A surface that mixes long, flexible basic side chains with small polar loop residues and a few exposed nonpolar groups poses an awkward chemical problem: a binder must replace the water around the polar atoms while covering the scattered carbon. Such a site lies on a DUF5329 domain-containing protein from Pseudomonadota, paired here with an antibody Fv. All structures and effects on binding are computational judgements of a modelled interface, not measurements.

Target sequence: MKKTLIATLAVALWSSGTAFATAPDATRTEVTRLLDAVEKSQCQFNRNGSWHDAKAARAHLQKKYDYLDKKKMLTNTESFIERGATGSSMSGDPYQMRCPGTAVVNSADWLKAELARVRK

Starting design: VH: EVQLVQSGAEVKKPGASVKVSCKASGYTFTDYAIHWVRQAPGQGLEWIGYIYPARGKTTYRRKFQGRVTMTADTSTSTVYMELSSLRSEDTAVYYCARLDIDDDIDADKDYWGQGTLVTVSS VL: DVQVTQSPSSLSASVGDRVTITCRSSQSLDKYDGGDALSWYLHKPGKAPQLLIYEATSRASGVPDRFSGSGSGTDFTLTISSLQPEDFATYYCQQYQSTPKTFGQGTKVEIK

In silico complex, binder last:
């Protein structure tokens, strides 16, 4: 009976710790690689009707990452894509990418595809 | 630095229209929505609507639908709010503001114009 | 439409007092992309509104640490831990989860 109580307390502490921690090192590494891929692309990024070059897109997504990390809202790389790179919370409009030789796609879909490539 | 500078005070008769301007500087004008908020004498703050300047996308509070028109001129970085069929109840200070923290790189602040007094009197 | 209601409508306080203002929303303001969609503003006659708190609990840039926000879901509180002479003003909560964006009716904080 006494040994069961120790295991319960340990699980509770780890759950609480992860809720208030900065992004995991693996997530930070993957986001850095995604943002590098955006910057090195020849793609443009649409935000609320304006198209930005790859360097400006990287800068914006970096600020969204820094904001979400400050708020302790990043548990994995997928959470960054969902919360920070999908679209405008006010307008509901998706962020989009336009790359040479390809159709316009939603930025979330582009980043998910790049994440799969990075994880290989 | 981000600044929003509004046009001067207006005195209007009932039934007229007023067009208030809001000139933005210090940021990329087309990246952010501009909201309009008013305060009538003795009343609280009332949100009117917003415009995204890039494509002119607008959303208006229902009570103003049909009387308000917001436009943007990207060549001058200026937003306009026009309110028609004015009544004495439209007497207020009108503010433009950049309030969108989720789309804003500096999410922990907003920016307000100095306010424009519109007086509607017979 | 989402309504937000403040309490009290007014209060009298002295410099150094702890002040508490509440805001209740007709719907949950929980946001999927960060905190609750609730802001607190300070407003003085002849001046533009000043953002104090965003996302229910986060202090805006340049706002003194005597201002704090708490609460989640539908119930929110602004606390001023030690009232200063410049804090006599009207305070508004605002929800920004959905359109129309709506303000509370205001709480006037007056010198006792």
């Amino acid at each position: 009976m006494k040994k069961t109580l120790i295991a319960t307390l340990a699980v509770a502490l780890w759950s609480s710790g992860t809720a208030f921690a900065t992004a995991p090192d693996a997530t930070r590494t993957e986001v850095t690689r995604l943002l590098d891929a955006v910057e090195k692309s020849q793609c443009q990024f649409n935000r609320n009707g304006s198209w930005h070059d790859a360097k400006a897109a990287r800068a914006h997504l970096q600020k969204k990452y820094d904001y979400l990390d400050k708020k302790k809202m990043l548990t994995n790389t997928e959470s960054f894509i969902e919360r920070g790179a999908t679209g405008s919370s006010m307008s509901g409009d998706p962020y989009q990418m336009r790359c040479p030789g390809t159709a316009v796609v939603n930025s979330a879909d582009w980043l998910k595809a790049e994440l799969a490539r990075v994880r290989k | 630095e981000v600044q929003l500078v509004q046009s001067g005070a207006e005195v209007k008769k009932p039934g007229a229209s007023v067009k208030v301007s809001c000139k933005a500087s210090g940021y990329t004008f087309t990246d952010y929505a501009i909201h309009w908020v008013r305060q009538a004498p003795g009343q609280g703050l009332e949100w009117i609507g917003y415009i995204y300047p890039a494509r002119g996308k607008t959303t208006y509070r229902r009570k103003f639908q049909g009387r308000v028109t917001m436009t943007a001129d990207t060549s001058t970085s200026t937003v306009y709010m026009e309110l028609s069929s004015l009544r004495s109840e439209d007497t207020a200070v009108y503010y433009c503001a950049r309030l969108d923290i989720d789309d804003d790189i500096d999410a922990d602040k907003d920016y307000w114009g100095q306010g424009t007094l519109v007086t509607v009197s017979s | 439409d989402v309504q937000v209601t403040q309490s009290p409508s007014s209060l009298s306080a002295s410099v150094g007092d702890r002040v508490t203002i509440t805001c209740r929303s007709s719907q949950s303001l929980d946001k999927y992309d960060g905190g609750d969609a609730l802001s607190w503003y300070l407003h003085k006659p002849g001046k533009a509104p000043q953002l104090l708190i965003y996302e229910a609990t986060s202090r805006a840039s340049g706002v003194p640490d005597r201002f704090s926000g708490s609460g989640s879901g539908t119930d929110f509180t602004l606390t001023i831990s030690s009232l200063q002479p410049e804090d006599f003003a009207t305070y508004y909560c605002q929800q920004y989860q959905s359109t129309p964006k709506t303000f509370g009716q205001g709480t006037k904080v007056e010198i006792k």

Binder residues carry H: (heavy) or L: (light) and are numbered sequentially along each chain; target residues have no prefix.

The first trial, L:Gly34Ile, replaces a CDR-L1 glycine that only grazes Met73 and Arg83. Once it is introduced, the predicted interaction remains about the same, and the starting design stands. The isoleucine rests against Met73, but this nonpolar contact apparently adds little by itself.

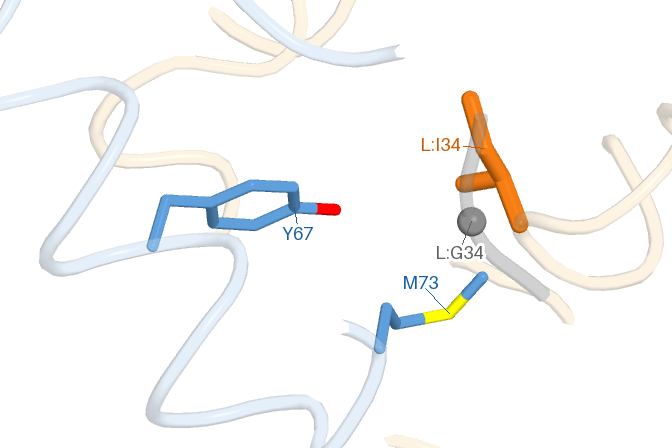
L:Gly34Ile beside Tyr67 and Met73, with the old residue gray, the new orange and target residues blue. Here and below, any dashes link polar atoms that lie close in one sampled model; the text follows the consensus of the predictions, so the two can differ.

The second trial, L:Asp30Tyr/L:Gly34Ile, repeats that change and also replaces an aspartate with no steady target contact. This variant is predicted to bind far more tightly and becomes the best design so far. L:Tyr30 only brushes Met73 and Arg83, but the L:Ile34 backbone hydrogen-bonds to Tyr67, L:Lys31 bonds to the Ser89 backbone, and L:Tyr32 meets Glu82. Since isoleucine alone does little, the gain depends on the change at L:30, which may reorganize the loop together with L:Ile34.

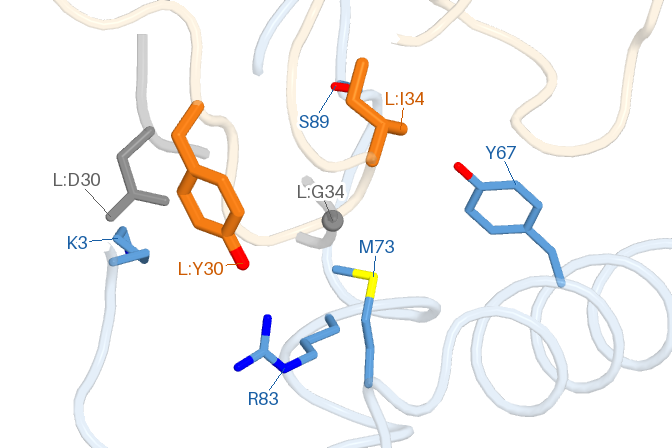
L:Asp30Tyr/L:Gly34Ile with Tyr67, Met73, Arg83 and Ser89.

In H:Arg55Pro/H:Asp102Thr, the outgoing CDR-H2 arginine lies against Gly49 and the CDR-H3 aspartate against Met90. The computed verdict is destabilizing for binding, and the pair is dropped. Proline still reaches Gly49, but neighbouring H:Ala54 leaves Gly49 and Ser50, and threonine scarcely meets Met90. Either a constrained CDR-H2 backbone or poorer cover of the methionine could be responsible.

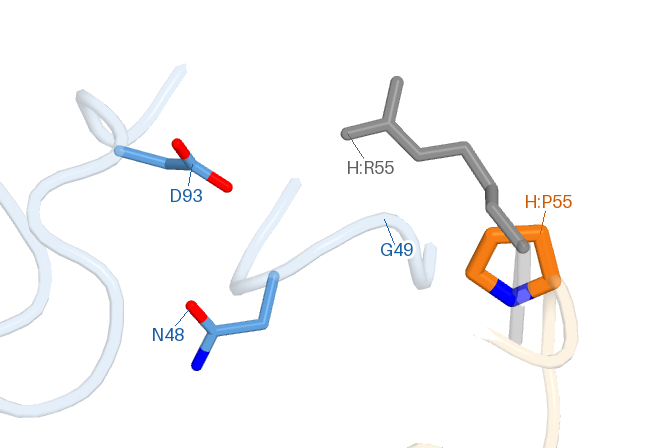
H:Arg55Pro with Asn48, Gly49 and Asp93.

Next, L:Ile34Val/L:Gly35Tyr alters the residue whose backbone bonds to Tyr67 and a glycine at the edge of Met73. Should the binder carry both, its predicted affinity falls sharply, so neither is kept. Both new side chains lean on Met73, while the Tyr67 bond, the L:Tyr32 contact with Glu82 and the L:Asp33 bond to Ser89 disappear. Covering Met73 seems poor compensation for these losses.

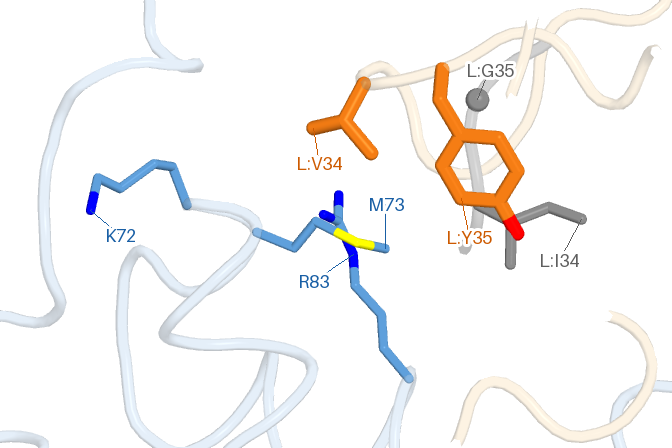
L:Ile34Val/L:Gly35Tyr near Lys72, Met73 and Arg83, with the old binder superposed on the new pose.

The fifth trial, H:Tyr52Asn/H:Asp102Arg, exchanges two residues that touch Met90; the tyrosine also contacts and hydrogen-bonds to Asn48. If these changes are made, modelled binding goes down steeply, and they are discarded. Asparagine hardly reaches Asn48, arginine merely skims Lys64, and H:His35 and H:Tyr50 also lose Met90. The enclosure around the methionine appears to open, though the two changes cannot be separated.

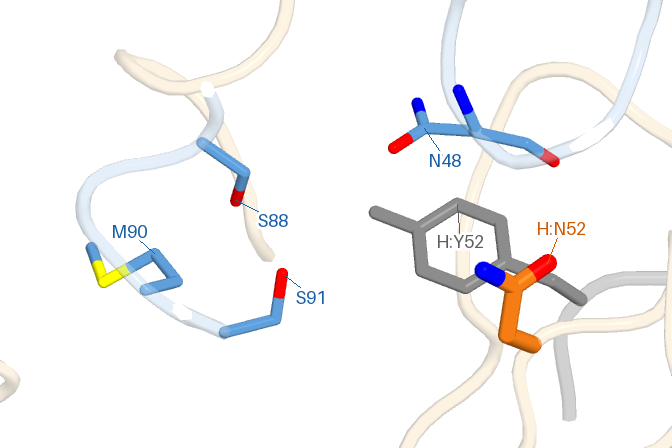
H:Tyr52Asn with Asn48, Ser88, Met90 and Ser91.

L:Lys101Phe concerns a CDR-L3 lysine in marginal contact with Met90. With phenylalanine in place, the predicted interaction strengthens, and the change is carried forward. The ring settles against Met90, as does H:Ile101. An aromatic face probably suits the polarizable, nonpolar thioether better than a charged amine that is costly to remove from water.

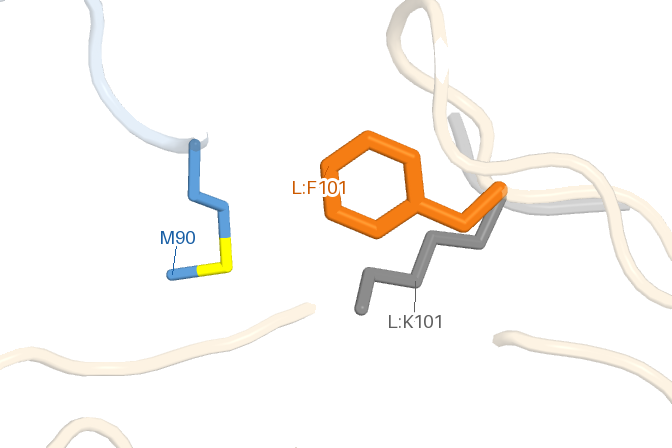
L:Lys101Phe beside Met90.

L:Lys31Phe/L:Tyr32Val replaces a lysine hydrogen-bonded to Ser89 and a tyrosine lying across Glu82 and Arg83. The variant is expected to bind far more loosely and is set aside. The pose shifts, with phenylalanine touching Lys3 and valine retaining only the backbone bond to Arg83; L:Asp33 also loses its Ser89 bond. The original pair likely holds the loop in register through polar bonds and a broad ring.

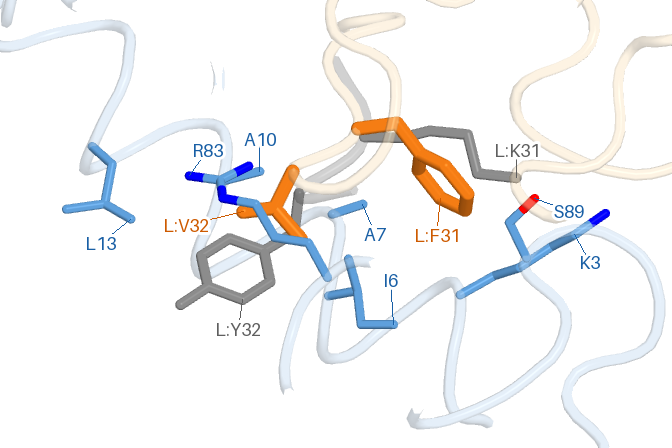
L:Lys31Phe/L:Tyr32Val with Lys3, Arg83 and Ser89, the old binder overlaid on the new pose.

The eighth trial, H:Arg55His/L:Tyr32Arg, changes the same tyrosine and the arginine on Gly49, which at this stage also forms a salt bridge with Asp93. The prediction classes the pair as destabilizing for binding, and it is not retained. Histidine keeps Gly49 without the bridge, while L:Arg32 bonds to the Glu82 backbone and still to Arg83 but lacks the ring's packing. Either loss may matter, as may the vanished bond between H:Tyr52 and Asn48.

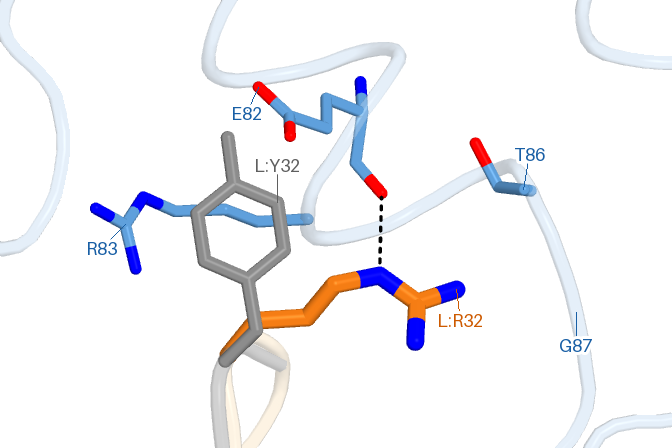
L:Tyr32Arg with Glu82, Arg83, Thr86 and Gly87.

H:Tyr50Val alters a single CDR-H2 residue resting on Met90. Should the binder carry valine, its computed affinity falls, so tyrosine stays. Valine makes no steady target contact, and H:His35 and H:Tyr52 lose Met90 as well, despite new contacts elsewhere. The large ring probably both covers the methionine and supports its neighbours.

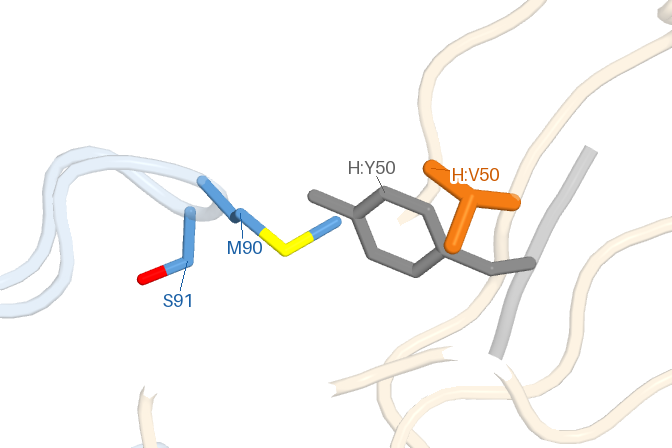
H:Tyr50Val with Met90 and Ser91.

H:Asp104Gly/L:Asp33Glu replaces a heavy-chain aspartate salt-bridged to Lys64 and a light-chain aspartate that touches Arg83 and bonds to Ser89. When both changes are made, predicted binding goes up greatly, giving a new best design so far. Glycine just grazes Tyr67, while L:Glu33 lies on Ser89 and bonds through its backbone to Lys64. The H:Asp102 backbone gains a bond to Ser89, although H:Asp106 loses its bridge to Lys63. Better seating of the loops may outweigh the lost charge pairs, but neither change can be credited alone.

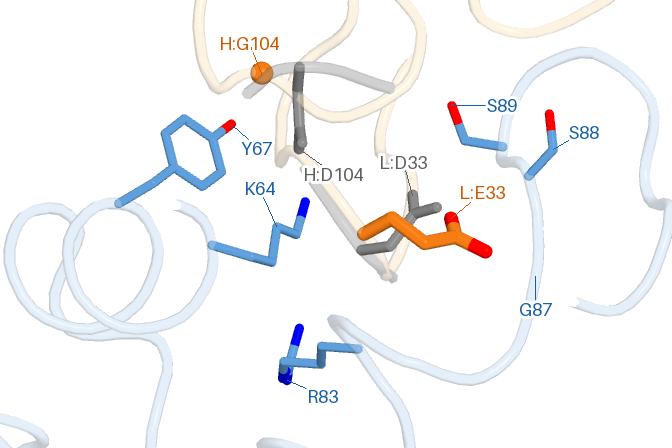
H:Asp104Gly/L:Asp33Glu with Lys64, Tyr67, Arg83 and Ser89.

The eleventh trial, H:Arg55Met/H:Gly104Asn, revisits the arginine on Gly49 and the new glycine near Tyr67. Once the pair is introduced, the modelled interaction weakens, and both are left behind. Methionine preserves the Gly49 contact and asparagine meets Tyr67, but the H:Asp102 backbone loses Ser89 and H:Lys57 leaves Ser91. A side chain at H:104 may disturb CDR-H3, though removing the arginine could also contribute.

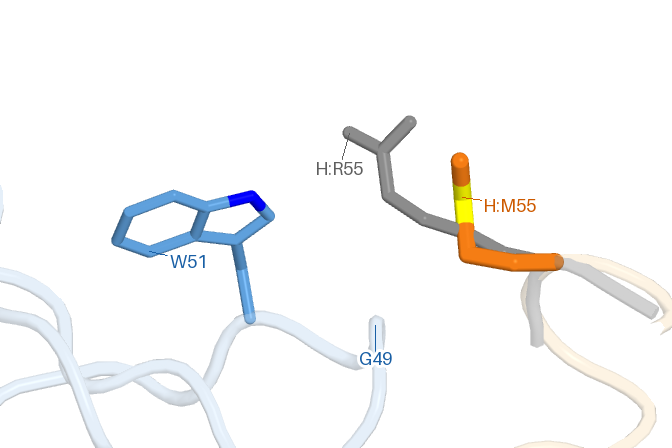
H:Arg55Met with Gly49 and Trp51.

H:Asp102Glu/L:Ile34Ala lengthens an aspartate now bonded to Asn48, Ser88, Ser89 and the backbone of Ser89 and Met90. It also shortens an isoleucine that covers Tyr67 and bonds through its backbone to Tyr67 and Lys71. This binder is predicted to hold the target far more loosely and is not adopted. Glutamate bonds to Asn48, Ser88 and Tyr95 but no longer to the target backbone; alanine keeps only the Tyr67 bond. Conserving charge may be insufficient at H:102, although the lost isoleucine packing is an equally possible cause.

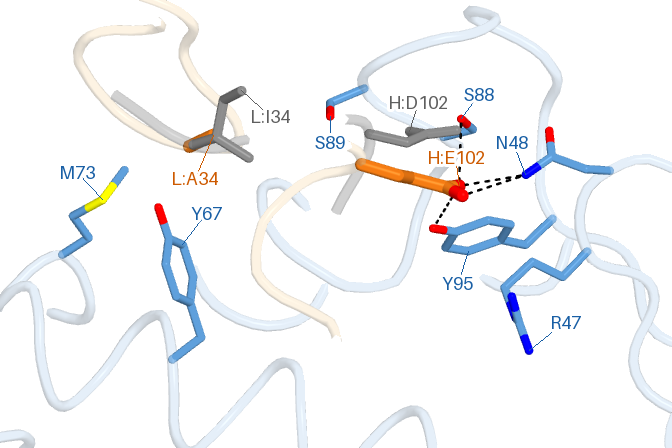
H:Asp102Glu/L:Ile34Ala with Asn48, Tyr67, Ser88, Ser89 and Tyr95.

H:Tyr52Phe/L:Glu33Asn removes the hydroxyl from the tyrosine bonded to Asn48 and the charge from the glutamate on Ser89. The computed effect on binding is roughly neutral, leaving the best design so far unchanged. Phenylalanine loses the hydrogen bond but still covers Asn48 and Met90, while asparagine keeps the backbone bond to Lys64 and bonds to Ser89. Unless the changes offset each other, neither hydroxyl nor charge seems essential.

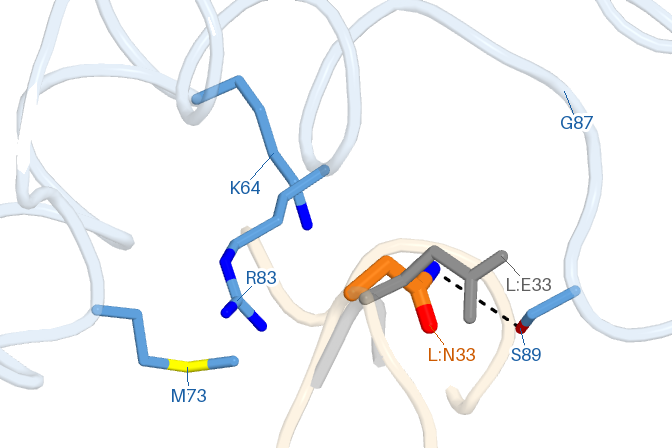
L:Glu33Asn with Lys64, Arg83, Gly87 and Ser89.

H:Asp102Leu places a nonpolar side chain of similar shape where the aspartate bonds to Asn48 and the Ser88 to Met90 loop. If this change is made, predicted binding goes down sharply, so aspartate remains. Leucine touches Met90 and keeps its backbone bond to Ser89, but all the side-chain hydrogen bonds vanish. This isolated change suggests that the loop needs a polar acceptor here.

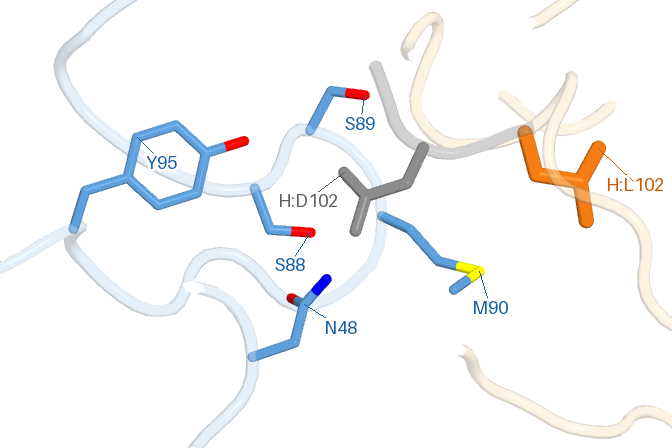
H:Asp102Leu with Asn48, Ser88, Ser89, Met90 and Tyr95.

The best design overall is that of the tenth trial, carrying H:Asp104Gly/L:Asp30Tyr/L:Asp33Glu/L:Gly34Ile/L:Lys101Phe. It is predicted to bind far better than the start, through a confidently modelled interface.

Final design: VH: EVQLVQSGAEVKKPGASVKVSCKASGYTFTDYAIHWVRQAPGQGLEWIGYIYPARGKTTYRRKFQGRVTMTADTSTSTVYMELSSLRSEDTAVYYCARLDIDDGIDADKDYWGQGTLVTVSS VL: DVQVTQSPSSLSASVGDRVTITCRSSQSLYKYEIGDALSWYLHKPGKAPQLLIYEATSRASGVPDRFSGSGSGTDFTLTISSLQPEDFATYYCQQYQSTPFTFGQGTKVEIK

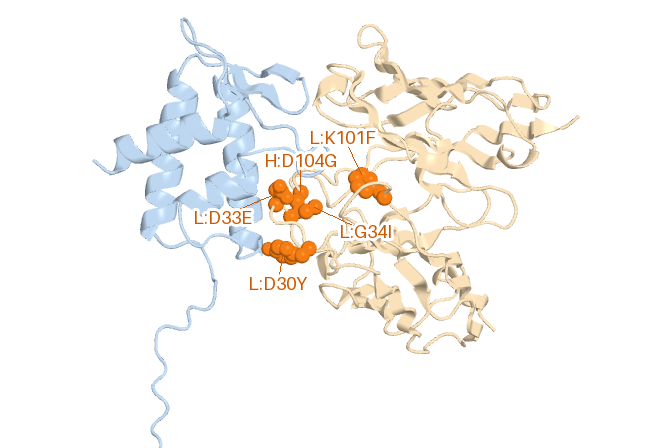
The final complex, with the target pale blue, the binder pale orange and side chains that differ from the start as orange spheres.

The predictions favor a binder that surrounds Met90 with aromatic and aliphatic groups, here H:His35, H:Tyr50, H:Tyr52, H:Ile101 and L:Phe101, with phenylalanine apparently tolerated at H:52. Beside them, the short carboxylate of H:Asp102 satisfies Asn48, Ser88, Ser89 and the loop backbone. In CDR-L1 they favor tyrosines at L:30 and L:32 facing Arg83, a hydrogen-bond donor at L:31 for Ser89, a polar residue at L:33 and isoleucine at L:34 against Tyr67. Support for H:Arg55 and for glycine at H:104 and L:35, like that for L:31 to L:33, comes only from paired changes. The predictions disfavor shrinking the rings around Met90, replacing H:Asp102, and gaining nonpolar contact with Met73 at the expense of the loop's hydrogen bonds.